# Nanobody design against a PIN domain-containing protein

Target, a PIN domain-containing protein from Acidobacteriota: MLTYVFEASSLLRFLDNEAGADRVKELLNLSRNGVCHAEISAVHWGEMVSTIARKRGLQHVAELSKLPAPYHLNIIPATADRAHRAGLIKFTQKIPYADAFAVELASDSPDHILITADFDMKPAENDIQIEFLPTKQTP

Starting nanobody binder, numbered sequentially rather than by an antibody scheme: QVQLVESGGGLVQAGGSLRLSCAASGFTVSSYQMAWYRQAPGKEREWVAAIYAILGTTKYADSVKGRFTISRDNAKNTVYLQMNSLKPEDTAVYYCYVRKSGPYWGQGTQVTVSA

The predicted pose of the binder on its target:
Amino acid sequence: MLTYVFEASSLLRFLDNEAGADRVKELLNLSRNGVCHAEISAVHWGEMVSTIARKRGLQHVAELSKLPAPYHLNIIPATADRAHRAGLIKFTQKIPYADAFAVELASDSPDHILITADFDMKPAENDIQIEFLPTKQTP
Amino acid sequence: QVQLVESGGGLVQAGGSLRLSCAASGFTVSSYQMAWYRQAPGKEREWVAAIYAILGTTKYADSVKGRFTISRDNAKNTVYLQMNSLKPEDTAVYYCYVRKSGPYWGQGTQVTVSA
């Protein structure tokens, strides 16, 4: 059974109905139906909370907090072990610390697939599976 | 040109051990995710063990945790699978795998575990 790892960029595409939103919705519905697993690092969840609060206000954070349960989206804790590995990934790959948590989580097994709209993640494809969301809406 | 050559398979009694080898050419094993997959008759190919390039982290399928160990020897450009406490359900063709712009597979080596 595949596990899809979301990050702030991919979930925001879904919430904002931007390019790739249909794919994210499809994956979340597959998770809801028990066909796959859906995960997000707690660090990326926190990035979403901050972004939604800034752009849309605190009342929308309450709505965001209701999203995981119906989709079976699992928020994965940033444990000391995960933070340690993410710190090493940040150092060796020269990527932001939040992105390093997404890479670390996607390294939990070969059945983990990172879903991202951020093409700066492309160098990690030698080590983890990545599905890139489209950057433009199809007319 | 990417090439993966598996060796070390064979017939072994339950409880026994085998070590599989995957000699790689056309790339450096330490720069990419390497893994072992297996396929039993009538079943889909499944991952067994993986070693990640970035940190050298190893991961195992639940069915083999504590019994199998993946490792690599960078000087020999070779990946190993040490298989201990073998069970009849471990019977399969074992494939070496590298993730390099897409999946590449070896031709496989047969492991047969008799009761």
């Amino acid at each position: 059974m595949l596990t899809y790892v979301f990050e702030a960029s991919s979930l925001l595409r879904f919430l904002d109905n931007e390019a790739g939103a249909d794919r994210v919705k499809e994956l979340l519905n597959l998770s809801r139906n028990g066909v796959c697993h859906a995960e997000i690092s707690a660090v990326h969840w926190g990035e979403m909370v901050s972004t939604i609060a800034r752009k849309r206000g605190l009342q929308h954070v309450a709505e965001l907090s209701k999203l995981p349960a119906p989709y079976h989206l699992n928020i994965i804790p940033a444990t000391a072990d995960r933070a340690h590995r993410a710190g090493l990934i940040k150092f060796t790959q020269k990527i932001p610390y939040a992105d390093a948590f997404a890479v670390e989580l996607a390294s939990d097994s070969p059945d983990h697939i990172l879903i991202t709209a951020d093409f700066d993640m492309k160098p990690a494809e030698n080590d983890i599976q990545i599905e890139f969301l489209p950057t433009k809406q199809t007319p | 040109q990417v090439q993966l050559v598996e060796s070390g398979g064979g017939l072994v009694q339950a409880g026994g051990s085998l070590r599989l080898s995957c000699a790689a050419s056309g790339f450096t094993v330490s720069s990419y995710q390497m893994a072992w997959y297996r396929q039993a008759p009538g079943k889909e190919r499944e991952w067994v063990a993986a070693i990640y390039a970035i940190l050298g982290t190893t991961k195992y399928a639940d069915s083999v945790k504590g019994r199998f160990t993946i490792s690599r020897d960078n000087a020999k450009n070779t990946v190993y699978l040490q298989m201990n406490s073998l069970k009849p359900e471990d019977t399969a063709v074992y494939y070496c795998y590298v993730r390099k712009s897409g999946p590449y597979w070896g031709q496989g080596t047969q492991v047969t575990v008799s009761a």

All structures and binding effects here are computational predictions, not experimental measurements.

## 1. Y52→N + I54→M

In the binder's CDR2, Y52 rests against target S107 and D127 and hydrogen-bonds to the S109 backbone, while I54 touches target I89, Q93 and D127. Does Y52→N + I54→M strengthen binding?

Result: No, predicted binding gets weaker, so the starting design remains the incumbent, the best so far. M54 keeps isoleucine's contacts and adds target T92, but N52 only grazes the target and loses the hydrogen bond. Asparagine may be too short to replace the ring.

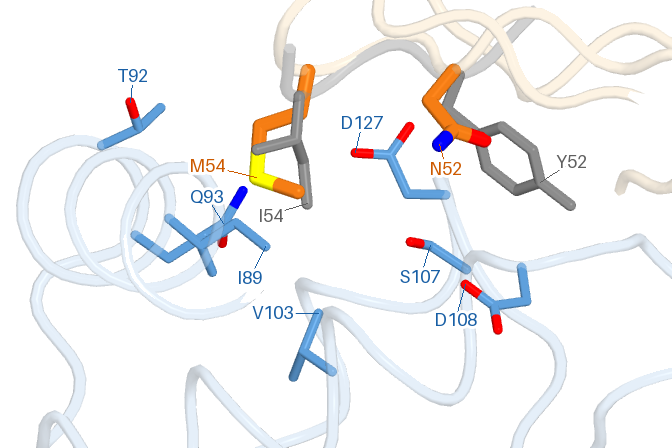
Y52→N + I54→M near target I89, Q93, S107 and D127, with old side chains gray, new ones orange and target residues blue. In every panel, a dashed line is a polar contact in that particular model; the discussion ignores those that don't recur across predictions.

## 2. Y52→L + K59→N

Binder Y52 lies against target S107 and D127. K59, also in CDR2, forms a salt bridge with target D108 but sits near the like-charged R85. What would you expect from Y52→L + K59→N?

Result: Expect much weaker binding. L52 still touches target S107 and D127, and N59 hydrogen-bonds to the S107 backbone. However, the bond to S109 and the salt bridge disappear, and either loss could matter.

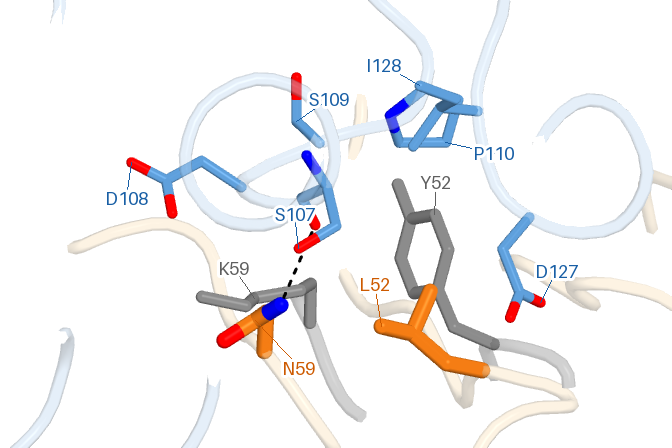
Y52→L + K59→N beside target S107, D108, S109 and D127.

## 3. Y52→R + L55→Q

Binder Y52 bonds to the target's S109 backbone, and CDR2 residue L55 nestles against R85, L88 and I89 on a target helix. Would Y52→R + L55→Q make the binder better?

Result: Probably not; it looks far worse. The mutant has no reliable predicted binding position, so contacts cannot explain the result. Losing aromatic and aliphatic surface together is one possible cause.

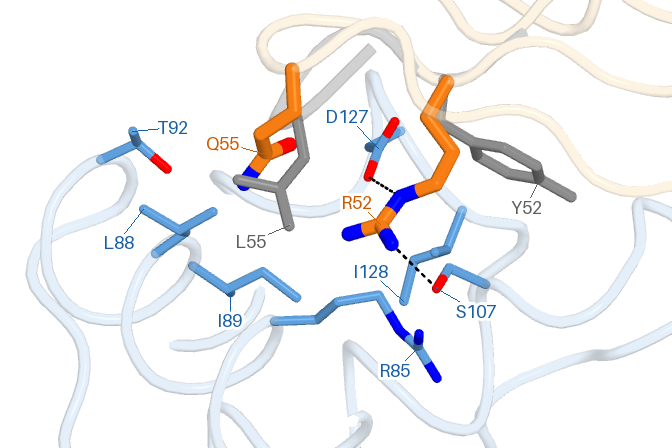
Y52→R + L55→Q with target R85, L88, I89, S107 and D127.

## 4. Y52→N + A53→R

Binder Y52 and its CDR2 neighbor A53 both meet target D127, A53 through a backbone hydrogen bond. Does Y52→N + A53→R improve binding, or is it a liability?

Result: It is predicted to be a serious liability. The binder cannot be placed with confidence, leaving no contacts to interpret. Arginine might crowd the loop, but its effect cannot be separated from the loss of tyrosine.

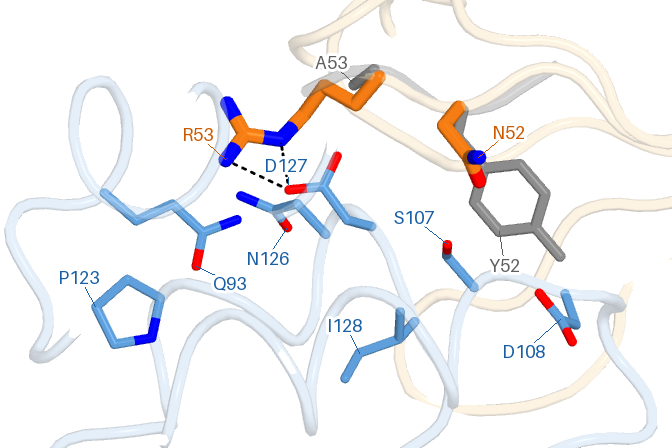
Y52→N + A53→R near target S107, N126 and D127.

## 5. R99→Y

R99, in the binder's CDR3, hydrogen-bonds to the backbone of target E125 and I128 and leans against I128 and Q129. Does R99→Y strengthen binding?

Result: No, modelled binding gets weaker. Y99 retains only the contact with target Q129, and a new hydrogen bond from binder Y97 to Q129 does not compensate. A rigid ring probably cannot present a donor where the target backbone needs it.

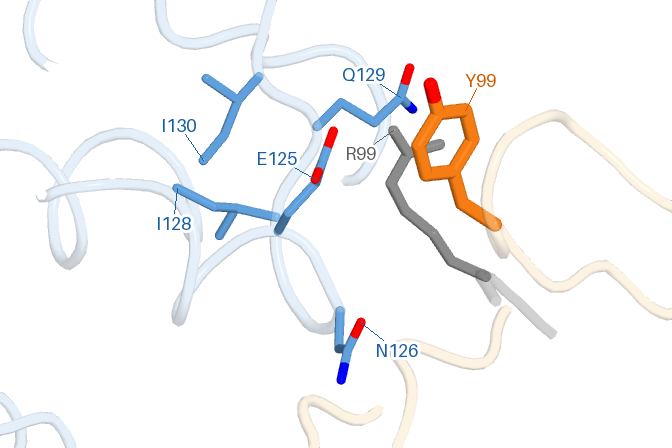
R99→Y beside target E125, I128 and Q129.

## 6. S31→Q + I54→R

Binder S31, in CDR1, only brushes target N126. I54 sits against target I89, Q93 and D127, with a backbone hydrogen bond to D127. What would you expect from S31→Q + I54→R?

Result: Expect weaker binding. Q31 remains peripheral, while R54 merely skims target T92 and D127 and loses the hydrogen bond. Binder L55 also slips off target R85 and I89. A long, charged side chain probably fits this partly hydrophobic patch poorly.

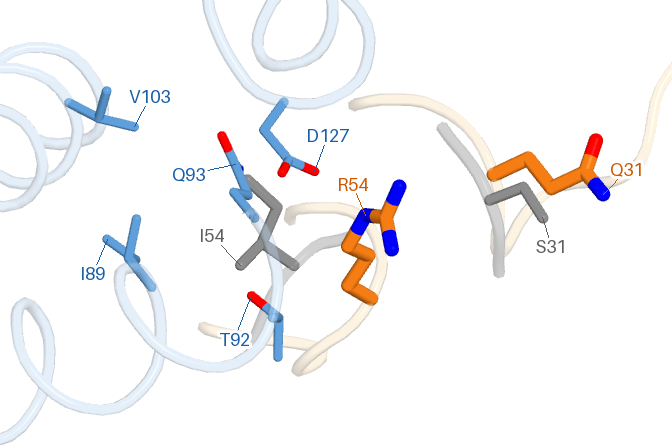
S31→Q + I54→R, with target I89, T92, Q93 and D127.

## 7. A53→V + R99→Q

Binder A53 bonds through its backbone to target D127, and R99 bonds to the backbone of target E125 and I128. Would A53→V + R99→Q make the binder better?

Result: Probably, yes. Predicted binding improves, and this mutant becomes the incumbent. V53 and Q99 preserve their predecessors' contacts. Binder Y37 gains contact with target P110, while binder K59 moves clear of target R85 but lies less closely against D108. Glutamine may satisfy the same backbone groups with a shorter, uncharged side chain, though this mutant cannot apportion the credit.

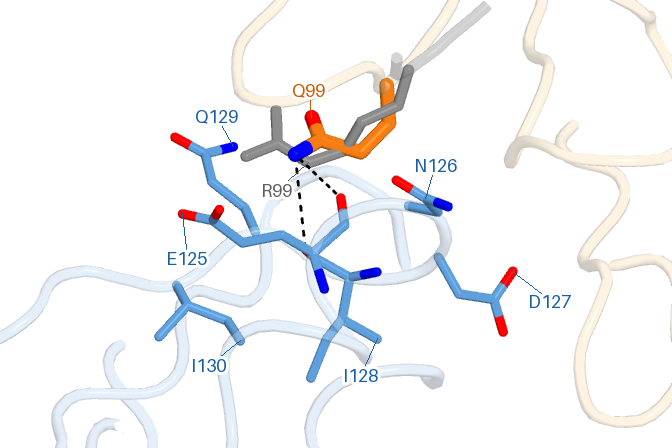
R99→Q alongside target E125, N126, I128 and Q129.

## 8. L55→G

In the new incumbent, L55 still covers target R85, L88 and I89. Does L55→G improve binding, or is it a liability?

Result: It is a predicted liability. G55 makes no lasting contact, and binder I54 shifts toward target L88 and T92. Glycine has no side chain, so it probably leaves the hydrophobic face of this helix poorly covered.

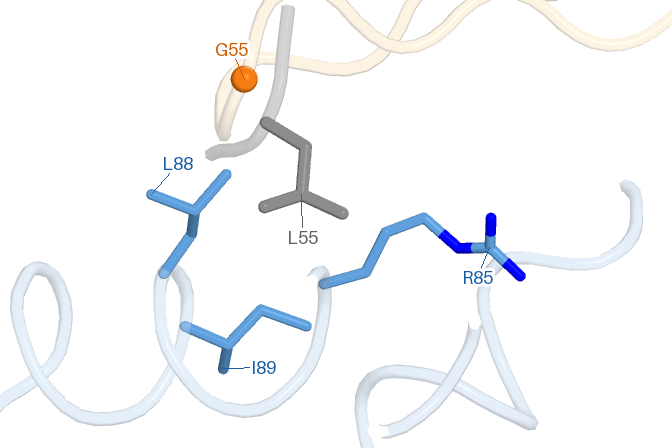
L55→G opposite target R85, L88 and I89.

## 9. Y52→S + Q99→T

Binder Y52 spans target S107, S109 and D127, while Q99 bonds to the backbone of target E125 and I128. Does Y52→S + Q99→T strengthen binding?

Result: No, predicted binding gets much weaker. S52 hydrogen-bonds to target D127 but gives up the ring's other contacts, and T99 touches only Q129. Both replacements are polar, yet they seem too short to reach the original partners.

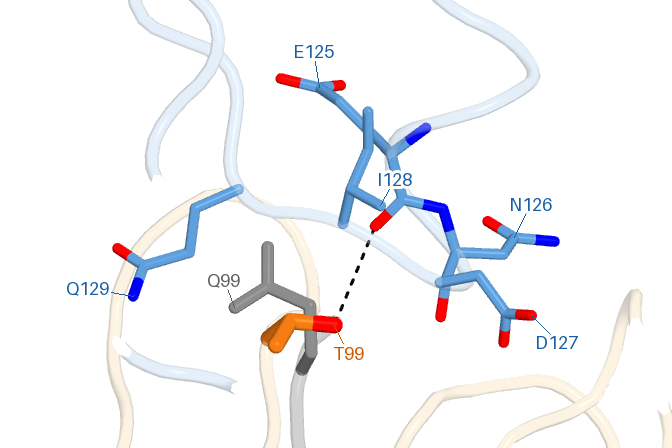
Q99→T near target E125, I128 and Q129.

## 10. Y32→H

Y32, in the binder's CDR1, rests on target N126. What would you expect from Y32→H?

Result: Expect stronger binding; this mutant becomes the incumbent, carrying V53 and Q99 forward. H32 keeps the contact with target N126. Binder Q99 now touches N126 too, and binder Q33 and Y97 meet target P110. The smaller ring may let neighboring residues settle closer.

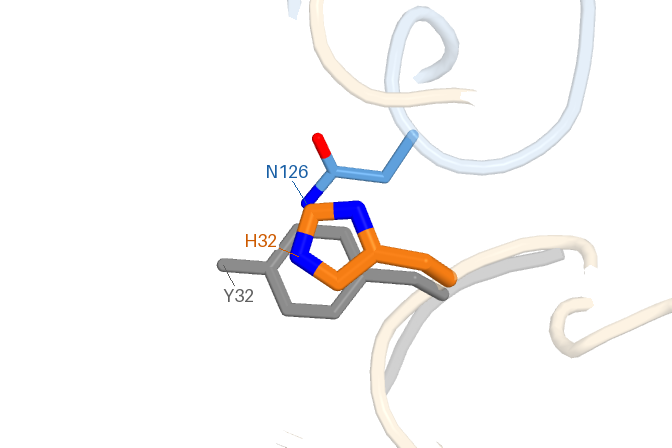
Y32→H against target N126.

## 11. L55→F + K100→Q

Binder L55 contacts target R85, L88 and I89, whereas K100, in CDR3, hardly reaches target N126. Would L55→F + K100→Q make the binder better?

Result: Probably not; the prediction looks worse. F55 touches only target L88, and Q100 stays marginal. Binder S101 gains a hydrogen bond to target E125, but I54 loses side-chain contact with D127. Phenylalanine's flat ring may fit the helix less well than branched leucine.

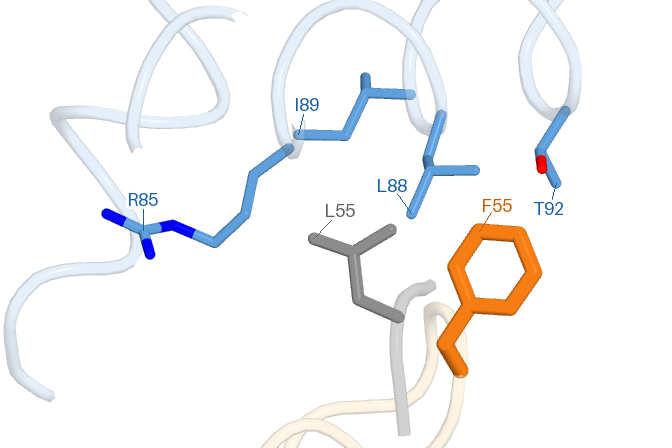
L55→F beside target R85, L88 and I89.

## 12. Y52→L + I54→V

In the incumbent, Y52 lies against target S107 and D127 and bonds to the backbone of both S107 and S109. Binder I54 touches target I89, Q93 and D127. Does Y52→L + I54→V improve binding, or is it a liability?

Result: It is a large predicted liability. L52 contacts only target D127 and has no hydroxyl for hydrogen bonding. V54 keeps its backbone bond to D127 but trades I89 and Q93 for T92. Binder H32 also leaves target N126, suggesting that shrinking these side chains unsettles the wider fit.

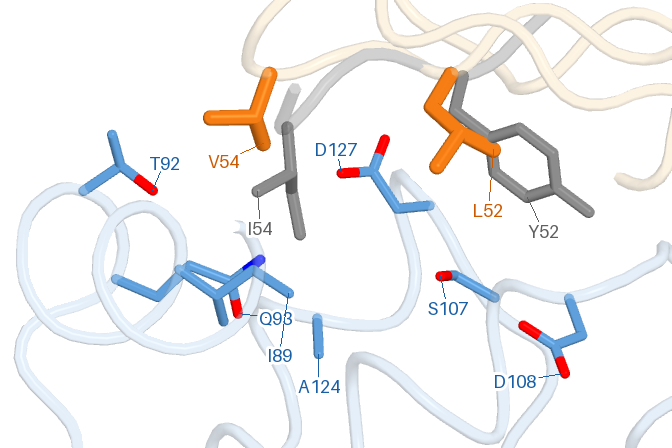
Y52→L + I54→V near target I89, T92, Q93, S107 and D127.

## 13. V53→A

Binder V53 engages target D127 through a backbone hydrogen bond. Does returning to alanine, V53→A, strengthen binding?

Result: No, predicted binding stays about the same, and the incumbent keeps V53. A53 makes the same bond, which needs no particular side chain. This suggests that R99→Q supplied the gain in mutant 7, although H32 was absent then.

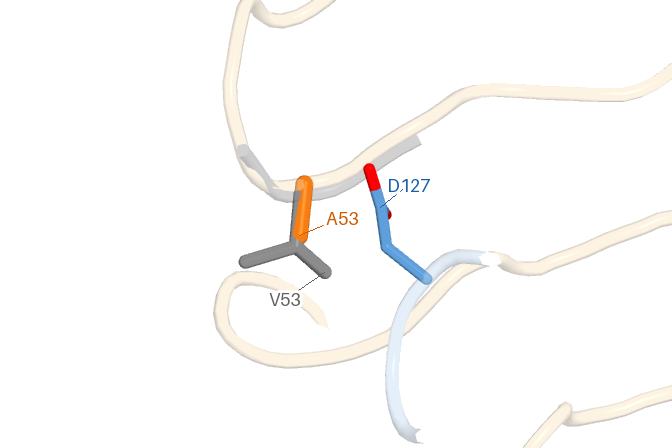
V53→A next to target D127.

## 14. K59→R + S101→D

Binder K59 bonds to the target's S107 backbone and forms a salt bridge with D108. S101, in CDR3, just grazes target E125. What would you expect from K59→R + S101→D?

Result: Expect roughly unchanged binding, so the incumbent stays. R59 preserves lysine's interactions and lies closer against target D108, but also approaches the positive R85, which may offset any benefit. D101 remains at the fringe.

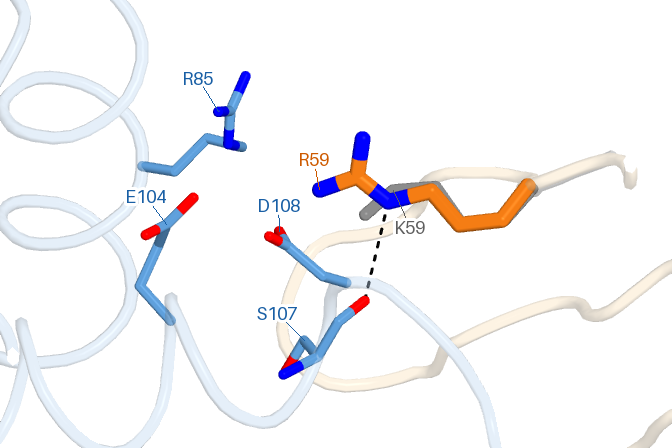
K59→R among target R85, S107 and D108.

## 15. L55→Q

Binder L55 sits against target R85, L88 and I89. Would L55→Q on its own make the binder better?

Result: Probably not; modelled binding looks worse. Q55 touches only target L88, and neighboring binder I54 loses Q93 and D127, including its backbone hydrogen bond. A polar amide seems a poor match for this hydrophobic surface, and the disturbance appears to spread along CDR2.

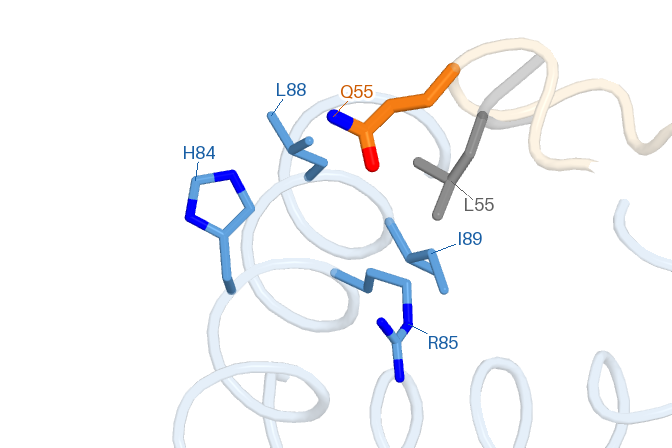
L55→Q facing target R85, L88 and I89.

## 16. Q33→I

Q33, in the binder's CDR1, touches target P110 and D127, hydrogen-bonds to the D127 backbone and pairs backbone to backbone with N126. Does Q33→I improve binding, or is it a liability?

Result: It is a severe predicted liability. No dependable bound arrangement emerges, so any explanation is tentative. Isoleucine lacks the amide that bonds to target D127, and its branching could disturb the backbone pairing.

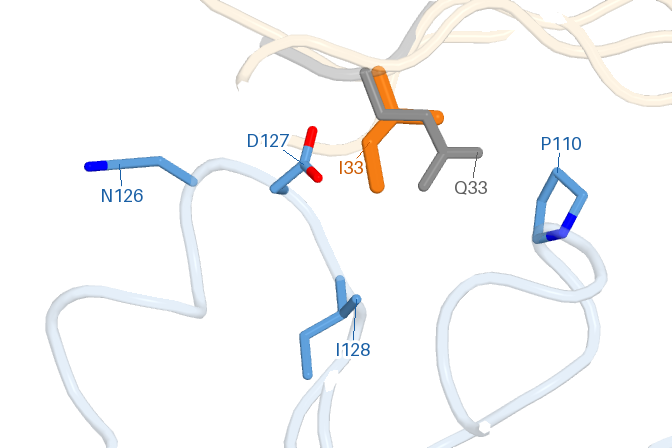
Q33→I with target P110, N126 and D127.

## The best design

The best design is mutant 10, which carries Y32→H + A53→V + R99→Q. It is predicted to bind far better than the starting design, with a confidently modelled interface.

Final sequence: QVQLVESGGGLVQAGGSLRLSCAASGFTVSSHQMAWYRQAPGKEREWVAAIYVILGTTKYADSVKGRFTISRDNAKNTVYLQMNSLKPEDTAVYYCYVQKSGPYWGQGTQVTVSA

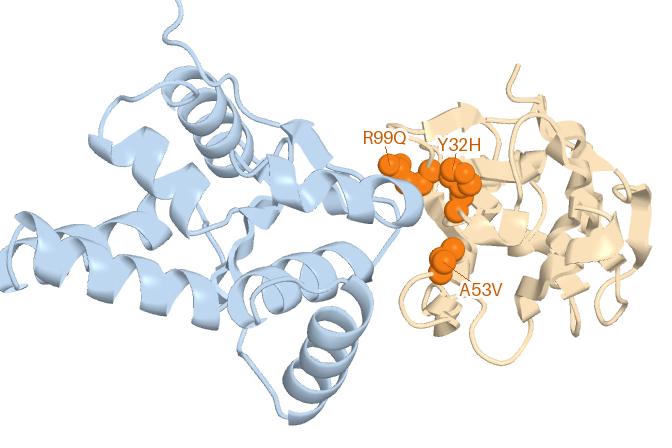
The whole final complex, with the target pale blue, the binder pale orange and side chains that differ from the start as orange spheres.

## What this target wants

Along target E125 to Q129, the predictions favor side chains that can hydrogen-bond to the backbone: glutamine at binder 33 and 99. Histidine is preferred to tyrosine at binder 32, beside target N126. Binder 53 bonds to target D127 through its backbone and accepts alanine or valine.

Around target S107 to D111, they favor tyrosine at binder 52, supplying both a ring and a hydroxyl. Every mutant lacking it fares worse, though each carries another replacement too. Lysine or arginine at binder 59 pairs with target D108, while binder Y37, W47, A50 and Y97 surround target P110.

Against the target helix from R85 to Q93, they favor branched aliphatic residues: leucine at binder 55 and, on less direct evidence, isoleucine at 54.

The predictions argue against isoleucine at binder 33, tyrosine at 99, and glycine or glutamine at 55. Paired replacements also cast doubt on arginine at 53 or 54, phenylalanine at 55, asparagine at 59 and threonine at 99. Binder 31, 100 and 101 lie at the edge of the interface and show no sign of offering a gain.